Tuning a nanobody against dihydroneopterin triphosphate diphosphatase

The surface this nanobody covers is built mostly from two helices near the C-terminal end of its target, dihydroneopterin triphosphate diphosphatase from Pseudomonadota. The helices offer a patch of hydrophobic side chains with polar and charged neighbors, and nearby strand and loop residues complete the site. Every structure and binding outcome here is a prediction, and none of these binders has been made or assayed.

Target sequence: MPELHANTARLHTLFKRPESVLVVVYTVDLDVLLLCRREPAGFWQSVTGSLESGERPGAAARRELLEETGIDAEVTDHSTSRSFPIRSIWRKRYAPGVTDNLEHEFSVQLPQRCSVRLNPSEHAQYCWLPMVEAIARVSSHTNRAALQSILKAEG

Starting nanobody: EVQLVESGGGLVQPGGSLTLSCAASGFTFSENLMAWYRQAPGKKRELVAYITPEGKTNYMKSVKGRFTISRDNAKNSVYLQMNSLRAEDTAVYYCAALDFAIPVFYWGQGTLVTVSS

Co-folded model of the target and the binder:
């Protein structure tokens, strides 16, 4: 079994962790920041990304927020996580046998809309939308659930 | 079949008041977010106000304090009370419903509000 465990460890080093964060960026007037992925085209989402080795979810949330948008701000931990099946188009980014991702929910509330510095290797464009329109636009059901939860609380 | 039918539009003087009504059918009204949008000539349709199934409301900044959205789940109706009307409130007003499960917006045909001396 040592060679199998070593090979599994090397494969996991080359692959994404099946644990990620979602960071909903919104304003006091309930405008929501959405980012459009380069791939697949037309996939709109909040800030998201996998945890790095040894990284805690809160640290990952702050890091991903900064990396994907240029926003340096404290995040609010919603103490909520959701597991979902990894879509077939992304399955190859994870080690064989990995089928599900655990996503931790965070948000950041800003006083107003701001300009965003995108990571162009990950996202092609961004927009600000009213919350109700963002709920309709996001591609992921867990992203939609997070937006709906904020709408219910802040509303 | 989902239907949203607006009524109550008309001509009103600046500073006046008007109540818009929207009768809804063909869906579970009490579980849907209801909204009012408006579109002035030559402009994009914009969100004016919404009310959640739980009764939470939100308003665009220019109407906050002047407009009130409300719903009556027993009558499957949503209302927009418009006070202190201004010329810039002149628009076609549309009732909308958001079905969170699909998701999709359903739209009414619109009712014209004209604020003019």
């Amino acid at each position: 079994m040592p060679e199998l465990h070593a090979n599994t460890a090397r494969l996991h080093t080359l692959f994404k962790r099946p644990e990620s964060v979602l960071v909903v960026v919104y304003t006091v007037d309930l405008d929501v920041l959405l980012l459009c992925r380069r791939e697949p085209a037309g996939f709109w989402q909040s800030v998201t990304g996998s945890l790095e080795s040894g990284e805690r979810p809160g640290a990952a949330a702050r890091r991903e927020l900064l990396e994907e948008t240029g926003i340096d701000a404290e995040v609010t931990d919603h103490s909520t996580s959701r597991s979902f099946p990894i879509r077939s188009i992304w399955r190859k980014r994870y080690a064989p046998g990995v089928t599900d991702n655990l996503e931790h929910e965070f948000s950041v509330q800003l006083p107003q809309r701001c300009s965003v510095r995108l990571n162009p290797s990950e996202h092609a464009q961004y927009c600000w939308l009213p919350m109700v329109e963002a709920i309709a636009r996001v591609s992921s059901h867990t992203n939609r659930a997070a937006l709906q939860s904020i709408l219910k609380a802040e509303g | 079949e989902v239907q949203l039918v607006e009524s109550g539009g008309g001509l009103v003087q600046p500073g006046g008041s008007l109540t818009l009504s929207c009768a809804a059918s063909g869906f579970t009204f009490s579980e849907n977010l209801m909204a009012w949008y408006r579109q002035a000539p030559g402009k994009k349709r914009e969100l004016v106000a919404y009310i959640t199934p739980e009764g939470k409301t939100n308003y665009m900044k220019s109407v906050k304090g002047r407009f009130t959205i409300s719903r009556d789940n027993a009558k499957n109706s949503v209302y927009l009370q418009m006070n202190s009307l201004r010329a810039e409130d002149t628009a076609v007003y549309y009732c909308a419903a958001l079905d969170f499960a699909i998701p999709v917006f359903y739209w009414g045909q619109g009712t014209l509000v004209t604020v003019s001396s």

Residues are numbered sequentially along each chain, without an antibody numbering scheme. The binder's three CDR loops gather around the target's Val132 and Leu151. Its framework helps too: Tyr37 hydrogen bonds to the target's Glu133, Leu47 rests on Pro130, and Lys61 forms a salt bridge with Asp29. Each candidate is made from, and compared with, the best design so far, called the reference. At first that is the starting nanobody.

The first candidate combines two swaps, N58Y and P103Y. The binder's Asn58, in CDR2, only grazes the target's Asp29 and Leu30, while Pro103, in CDR3, lies against Ala136 and Arg144. Predicted affinity falls. The model cannot place this variant reliably, so its new contacts are unknown. Both tyrosines add bulk, and losing proline frees the loop's backbone, but neither swap can be singled out.

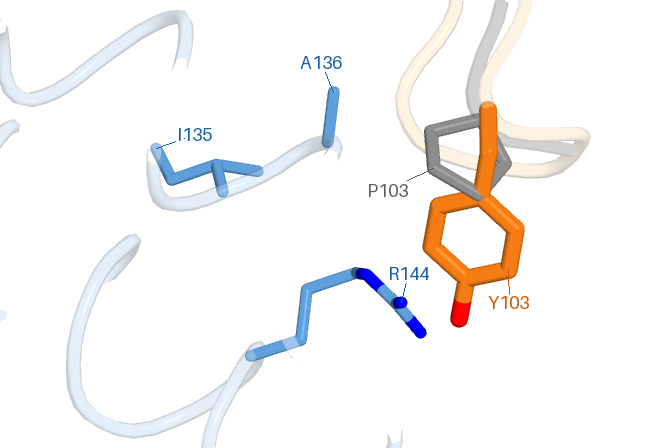
P103Y is overlaid on the reference pose near the target's Ile135, Ala136 and Arg144, with the old side chain gray, the new one orange and the target residues blue. Throughout, dashed lines are the polar contacts of just the one model drawn; a bond that most other predictions lack is treated as absent in the text.

T52N changes a CDR2 threonine that leans on the target's Leu151. This candidate is less likely to bind, by the model, and has no dependable bound structure. Asparagine lacks threonine's methyl group and brings a polar amide, plausibly a poorer neighbor for a leucine.

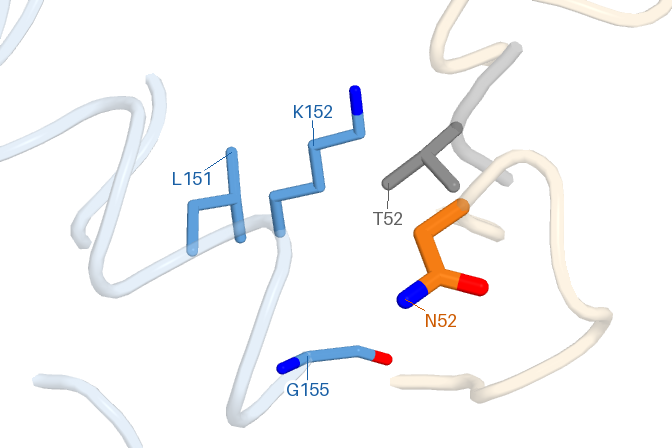
T52N is shown beside the target's Leu151, Lys152 and Gly155.

K56Y replaces a CDR2 lysine that hydrogen bonds to the backbone of the target's Lys152 and lies along Gly155. The swap is computed to be unfavorable, and where the tyrosine would sit is uncertain. The C-terminal end of a helix exposes carbonyl oxygens, which may suit a flexible, positive side chain better than a neutral ring.

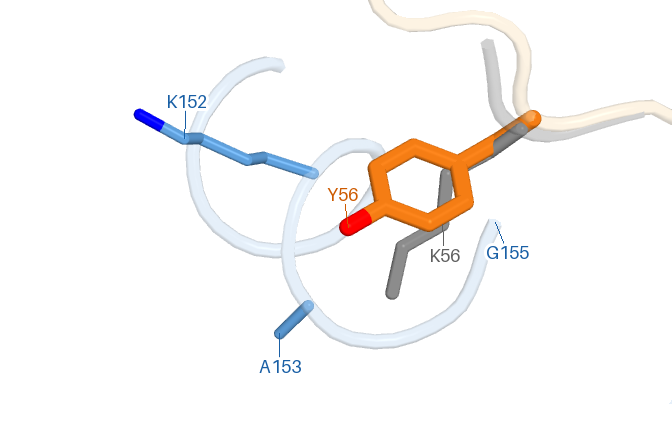
K56Y appears with the target's Lys152, Ala153 and Gly155.

Next come E54D, N58H and F100D together. In CDR2, Glu54 brushes the target's Lys152, and Asn58 brushes Asp29 and Leu30. In CDR3, Phe100 nestles against the target's Ile135, Gln148 and Leu151. The candidate underperforms in silico, with no trustworthy interface to inspect. Putting a charged aspartate against hydrophobic side chains is a likely cost, although the other swaps could contribute.

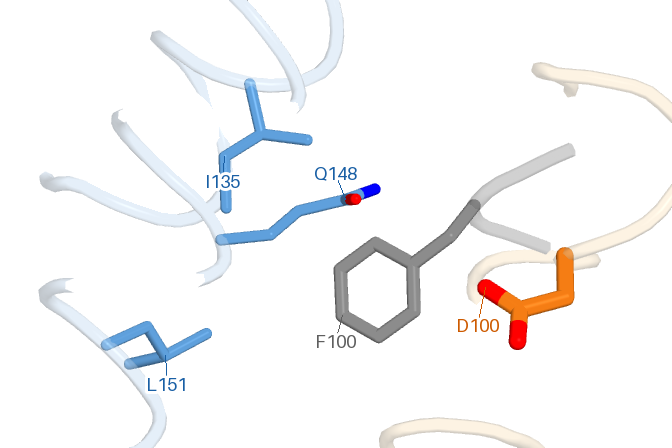
F100D is laid onto the reference pose by the target's Ile135, Gln148 and Leu151.

N58Q lengthens the binder's Asn58, which hardly reaches the target's Asp29 and Leu30, by one methylene group. Predicted affinity is essentially unchanged, and the swap is not kept. The glutamine does settle against Leu30, but that contact alone seems to add little.

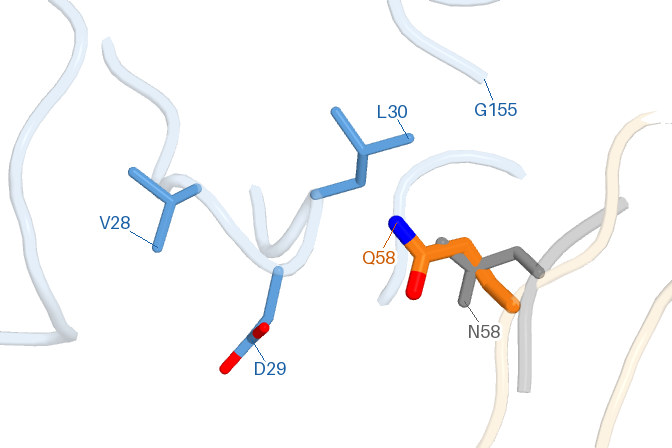
N58Q is drawn with the target's Val28, Asp29, Leu30 and Gly155.

L98I alters a CDR3 leucine that presses on the target's Val132. The swap is expected to reduce affinity, and the binder's position becomes uncertain. Since the two residues are the same size, shape is the likely issue: isoleucine branches closer to the backbone and may fit this spot less comfortably.

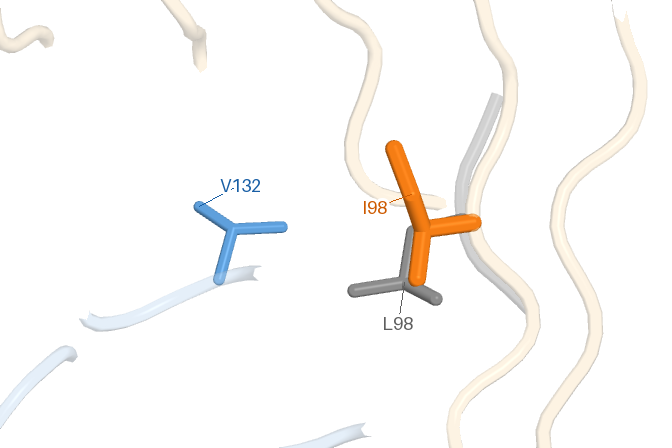
L98I is shown next to the target's Val132.

Another candidate pairs K56N with P103Q. The binder's Lys56 meets the target at Lys152 and Gly155, and its Pro103 meets Ala136 and Arg144. By the model, the pair is less likely to bind. No clear binding arrangement emerges. Asparagine may be too short to stand in for lysine, and glutamine may loosen CDR3, but the two effects cannot be separated.

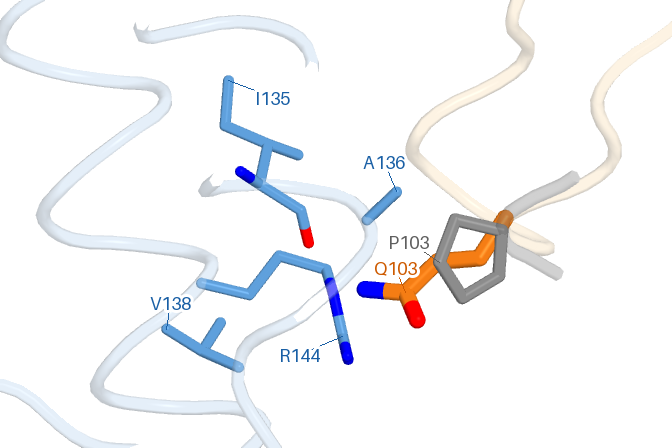
P103Q is superimposed on the reference pose with the target's Ile135, Ala136, Val138 and Arg144.

K56E reverses the charge of the binder lysine that bonds to the backbone of the target's Lys152. Predicted affinity falls, and the model offers no reliable contacts. A charged glutamate cannot donate that hydrogen bond, and it would probably be repelled by the carbonyl oxygens at the helix end.

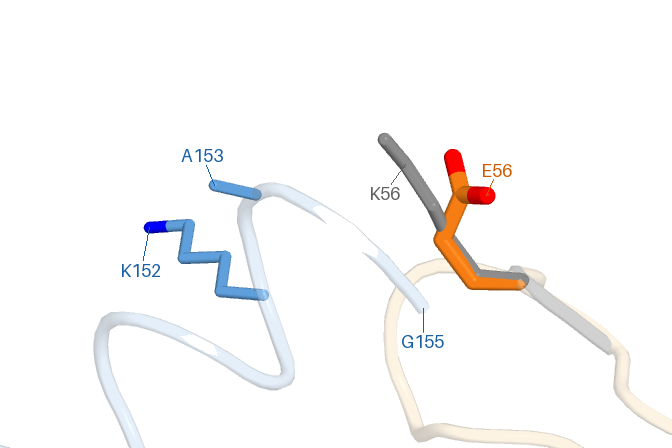
K56E is placed on the reference pose near the target's Lys152, Ala153 and Gly155.

The same K56E swap now comes with L33M and F105K. Besides the lysine's contacts at the helix end, this involves Leu33 in CDR1, which touches the target's Val132, and Phe105 in CDR3, which covers Val132, Glu133 and Ala136. The combination is computed to be unfavorable, and its geometry is unresolved. K56E could account for that by itself, though trading a phenyl ring for a charge over hydrophobic residues may also hurt.

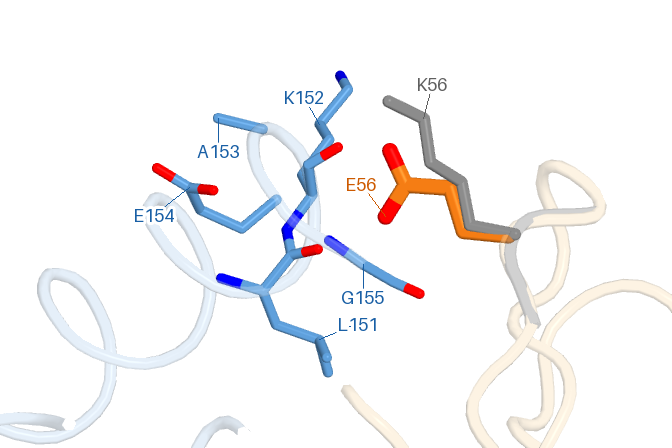
K56E from this candidate is overlaid on the reference pose along the target's Leu151 through Gly155.

L33V, P103Y and F105W shrink one binder side chain and enlarge two. The original Leu33 and Phe105 share the target's Val132, while Pro103 lies by Ala136 and Arg144. In silico, this candidate underperforms the reference. The model finds no convincing fit, so it is only a guess that valine leaves a gap or that the larger rings crowd the helix.

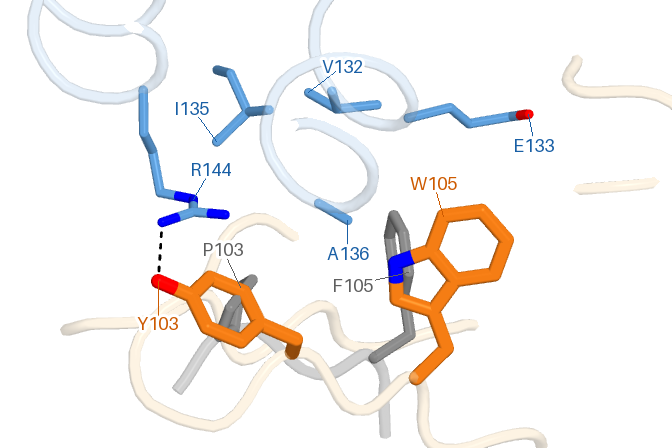
F105W and P103Y appear with the target's Val132, Glu133, Ile135, Ala136 and Arg144.

The next set is T52Y, E54D and P103N. In the reference, the binder's Thr52 contacts the target's Leu151, Glu54 skims Lys152, and Pro103 rests on Ala136 and Arg144. Together the swaps are expected to reduce affinity. The new contacts cannot be read with confidence. Tyrosine may be too large for the threonine's space, and asparagine gives up proline's nonpolar ring.

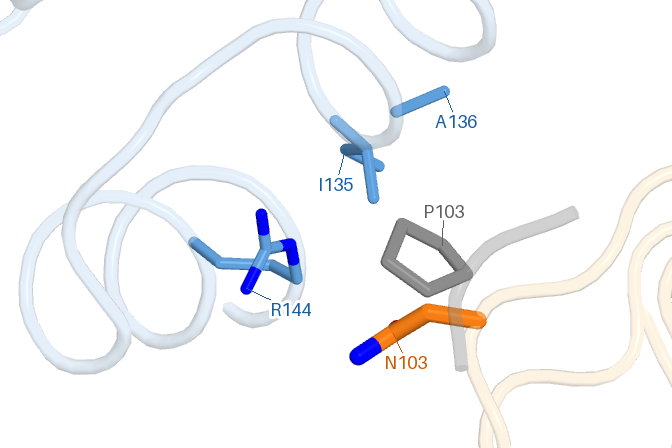
P103N is set on the reference pose beside the target's Ile135, Ala136 and Arg144.

K56F puts a purely hydrophobic ring in place of the binder lysine that touches the target's Lys152 and Gly155. The model rates it less likely to bind and cannot settle on a placement. Tyrosine, glutamate and phenylalanine have now each fared worse here as single swaps, which suggests that lysine's positive charge and flexible reach matter.

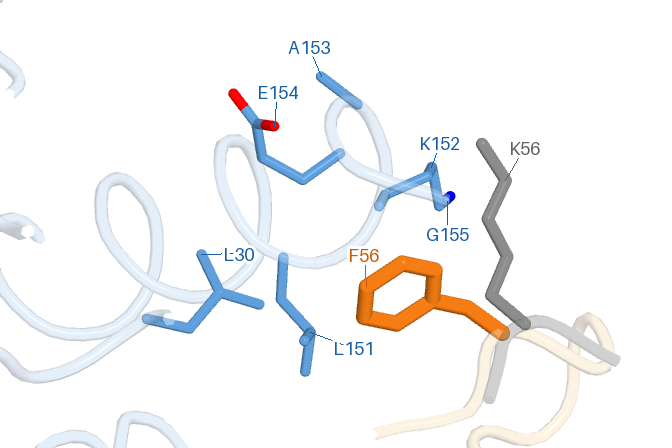
K56F is drawn with the target's Leu30 and Leu151 through Gly155.

L33F, N58Q and F100M arrive as a group. The binder's Leu33 sits on the target's Val132, Asn58 lightly touches Asp29 and Leu30, and Phe100 spans Ile135, Gln148 and Leu151. Predicted affinity falls, with no well-defined complex. Because N58Q is neutral alone, suspicion rests on the other two, perhaps through crowding at position 33 or a looser fit at position 100.

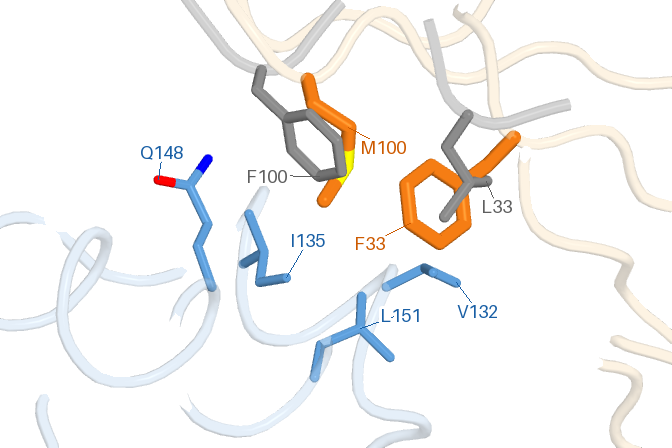
F100M and L33F are shown among the target's Val132, Ile135, Gln148 and Leu151.

Y50N and K56N both act on CDR2, where Tyr50 bridges the target's Val132 and Leu151, and Lys56 reaches the backbone of Lys152. This pair underperforms in silico and leaves the binding mode unclear. A small amide probably cannot cover the hydrophobic surface that the tyrosine ring does, but the lysine is lost too, so the blame cannot be assigned.

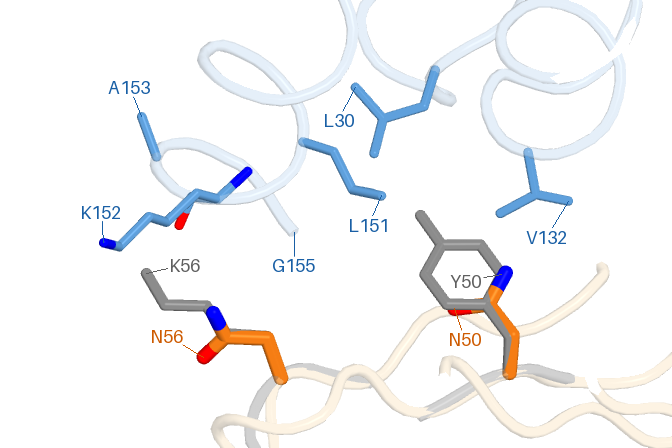
Y50N and K56N are overlaid on the reference pose near the target's Leu30, Val132, Leu151, Lys152 and Gly155.

L33I moves the branch point of the CDR1 leucine that contacts the target's Val132. Predicted affinity rises, and this candidate becomes the reference. The isoleucine rests on the same valine, so the contacts do not explain the gain. A subtle change in fit or loop shape is possible.

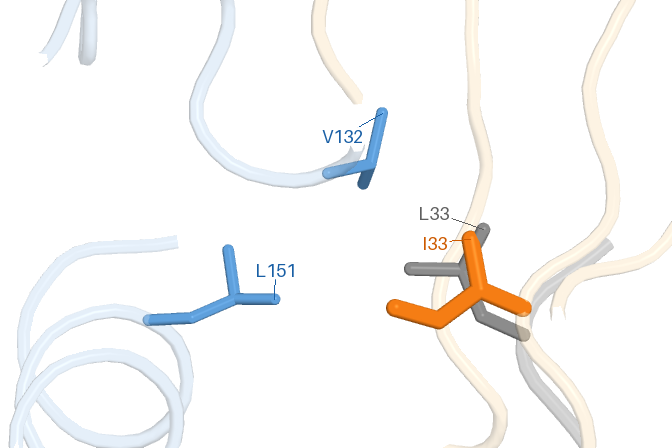
L33I appears beside the target's Val132 and Leu151.

With Ile33 in place, the next candidate adds N58R and I102L. In this reference, the binder's Asn58 hydrogen bonds to the backbone of the target's Asp29, while Ile102 in CDR3 has no lasting contact with the target. The pair is computed to be favorable, and both swaps join the reference. Arg58 lies against the target's Leu30 and hydrogen bonds to the backbones of Val28, Glu154 and Gly155, linking two separate stretches of the chain. Leu102 still makes no consistent contact. The arginine is therefore the likelier cause, though it is not tried alone. It offers reach, positive charge and hydrogen bond donors in a combination that glutamine cannot match.

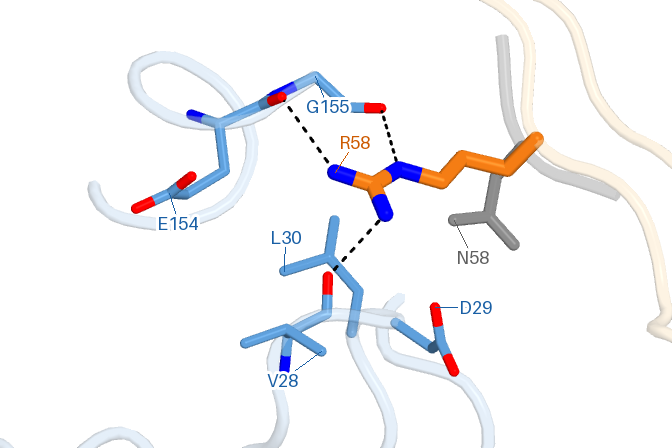
N58R is shown with the target's Val28, Asp29, Leu30, Glu154 and Gly155.

I33L, F100I and P103G restore the CDR1 leucine and trim CDR3. In the current reference, the binder's Ile33 only grazes the target's Val132 and Leu151. Phe100 contacts Val132, Ile135, Gln148 and Leu151, and Pro103 sits on Ala136 and Arg144. The swaps are expected to enhance affinity, and all three are kept. Leu33 fits against Val132, while Gly103 makes only glancing contact with Ile135, Ala136 and Arg144. Ile100 holds on to Gln148 and Leu151, and both it and the binder's Ala101 gain backbone hydrogen bonds to Gln148. A smaller side chain and a flexible glycine may let the loop bring its backbone closer, but no single swap can take the credit.

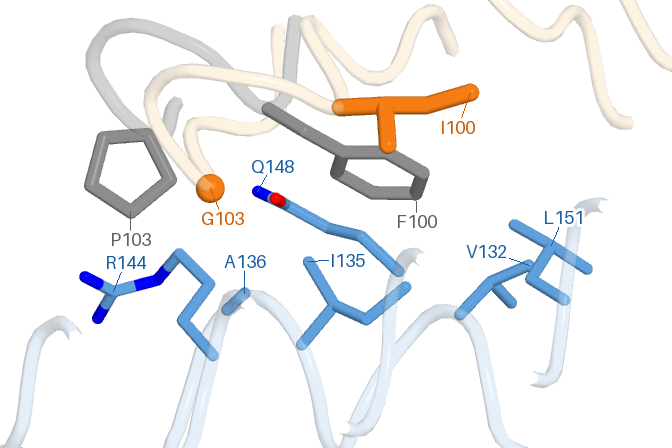
F100I and P103G are drawn with the target's Val132, Ile135, Ala136, Arg144, Gln148 and Leu151.

That candidate is the best overall and, by the model, is far more likely to bind than the starting nanobody, with a confidently predicted interface. It carries N58R, F100I, I102L and P103G, and position 33 is back to leucine.

Final nanobody: EVQLVESGGGLVQPGGSLTLSCAASGFTFSENLMAWYRQAPGKKRELVAYITPEGKTRYMKSVKGRFTISRDNAKNSVYLQMNSLRAEDTAVYYCAALDIALGVFYWGQGTLVTVSS

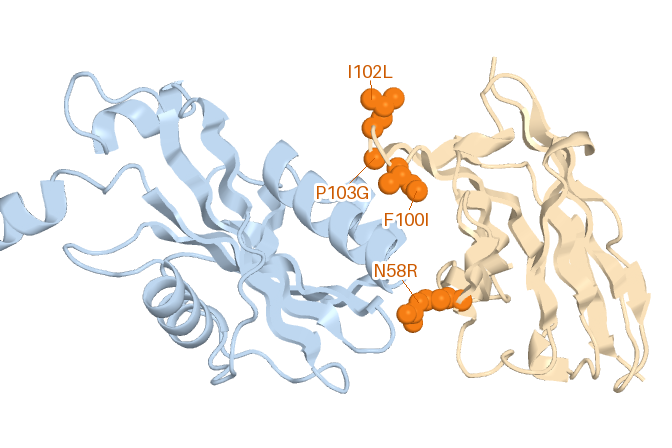
The whole final complex shows the target in pale blue and the binder in pale orange, with side chains that differ from the start as orange spheres.

Against this target, the predictions favor a closely fitted hydrophobic center. The binder's Leu33, Tyr50, Leu98 and Phe105 surround the target's Val132, while Tyr50 and Ile100 cover Leu151. Position 33 takes leucine or isoleucine depending on its company, whereas position 98 prefers leucine and position 52 prefers threonine to asparagine. In CDR3, isoleucine at 100 and glycine at 103 are favored as part of a combination that lets the loop backbone bond to the target's Gln148.

At the rim, the predictions favor long, positive binder side chains: Lys56 by the target's Gly155, Arg58 reaching the backbone of Val28, Glu154 and Gly155, and Lys61 paired with Asp29. Like Lys61, the framework's Tyr37 and Leu47 keep their contacts but are never varied. The clearest thing to avoid is an aromatic or acidic residue at position 56. With less certainty, since these swaps only come in groups, the predictions also discourage charged or small polar residues at 50, 100 and 105, and tyrosine or an amide side chain at 103.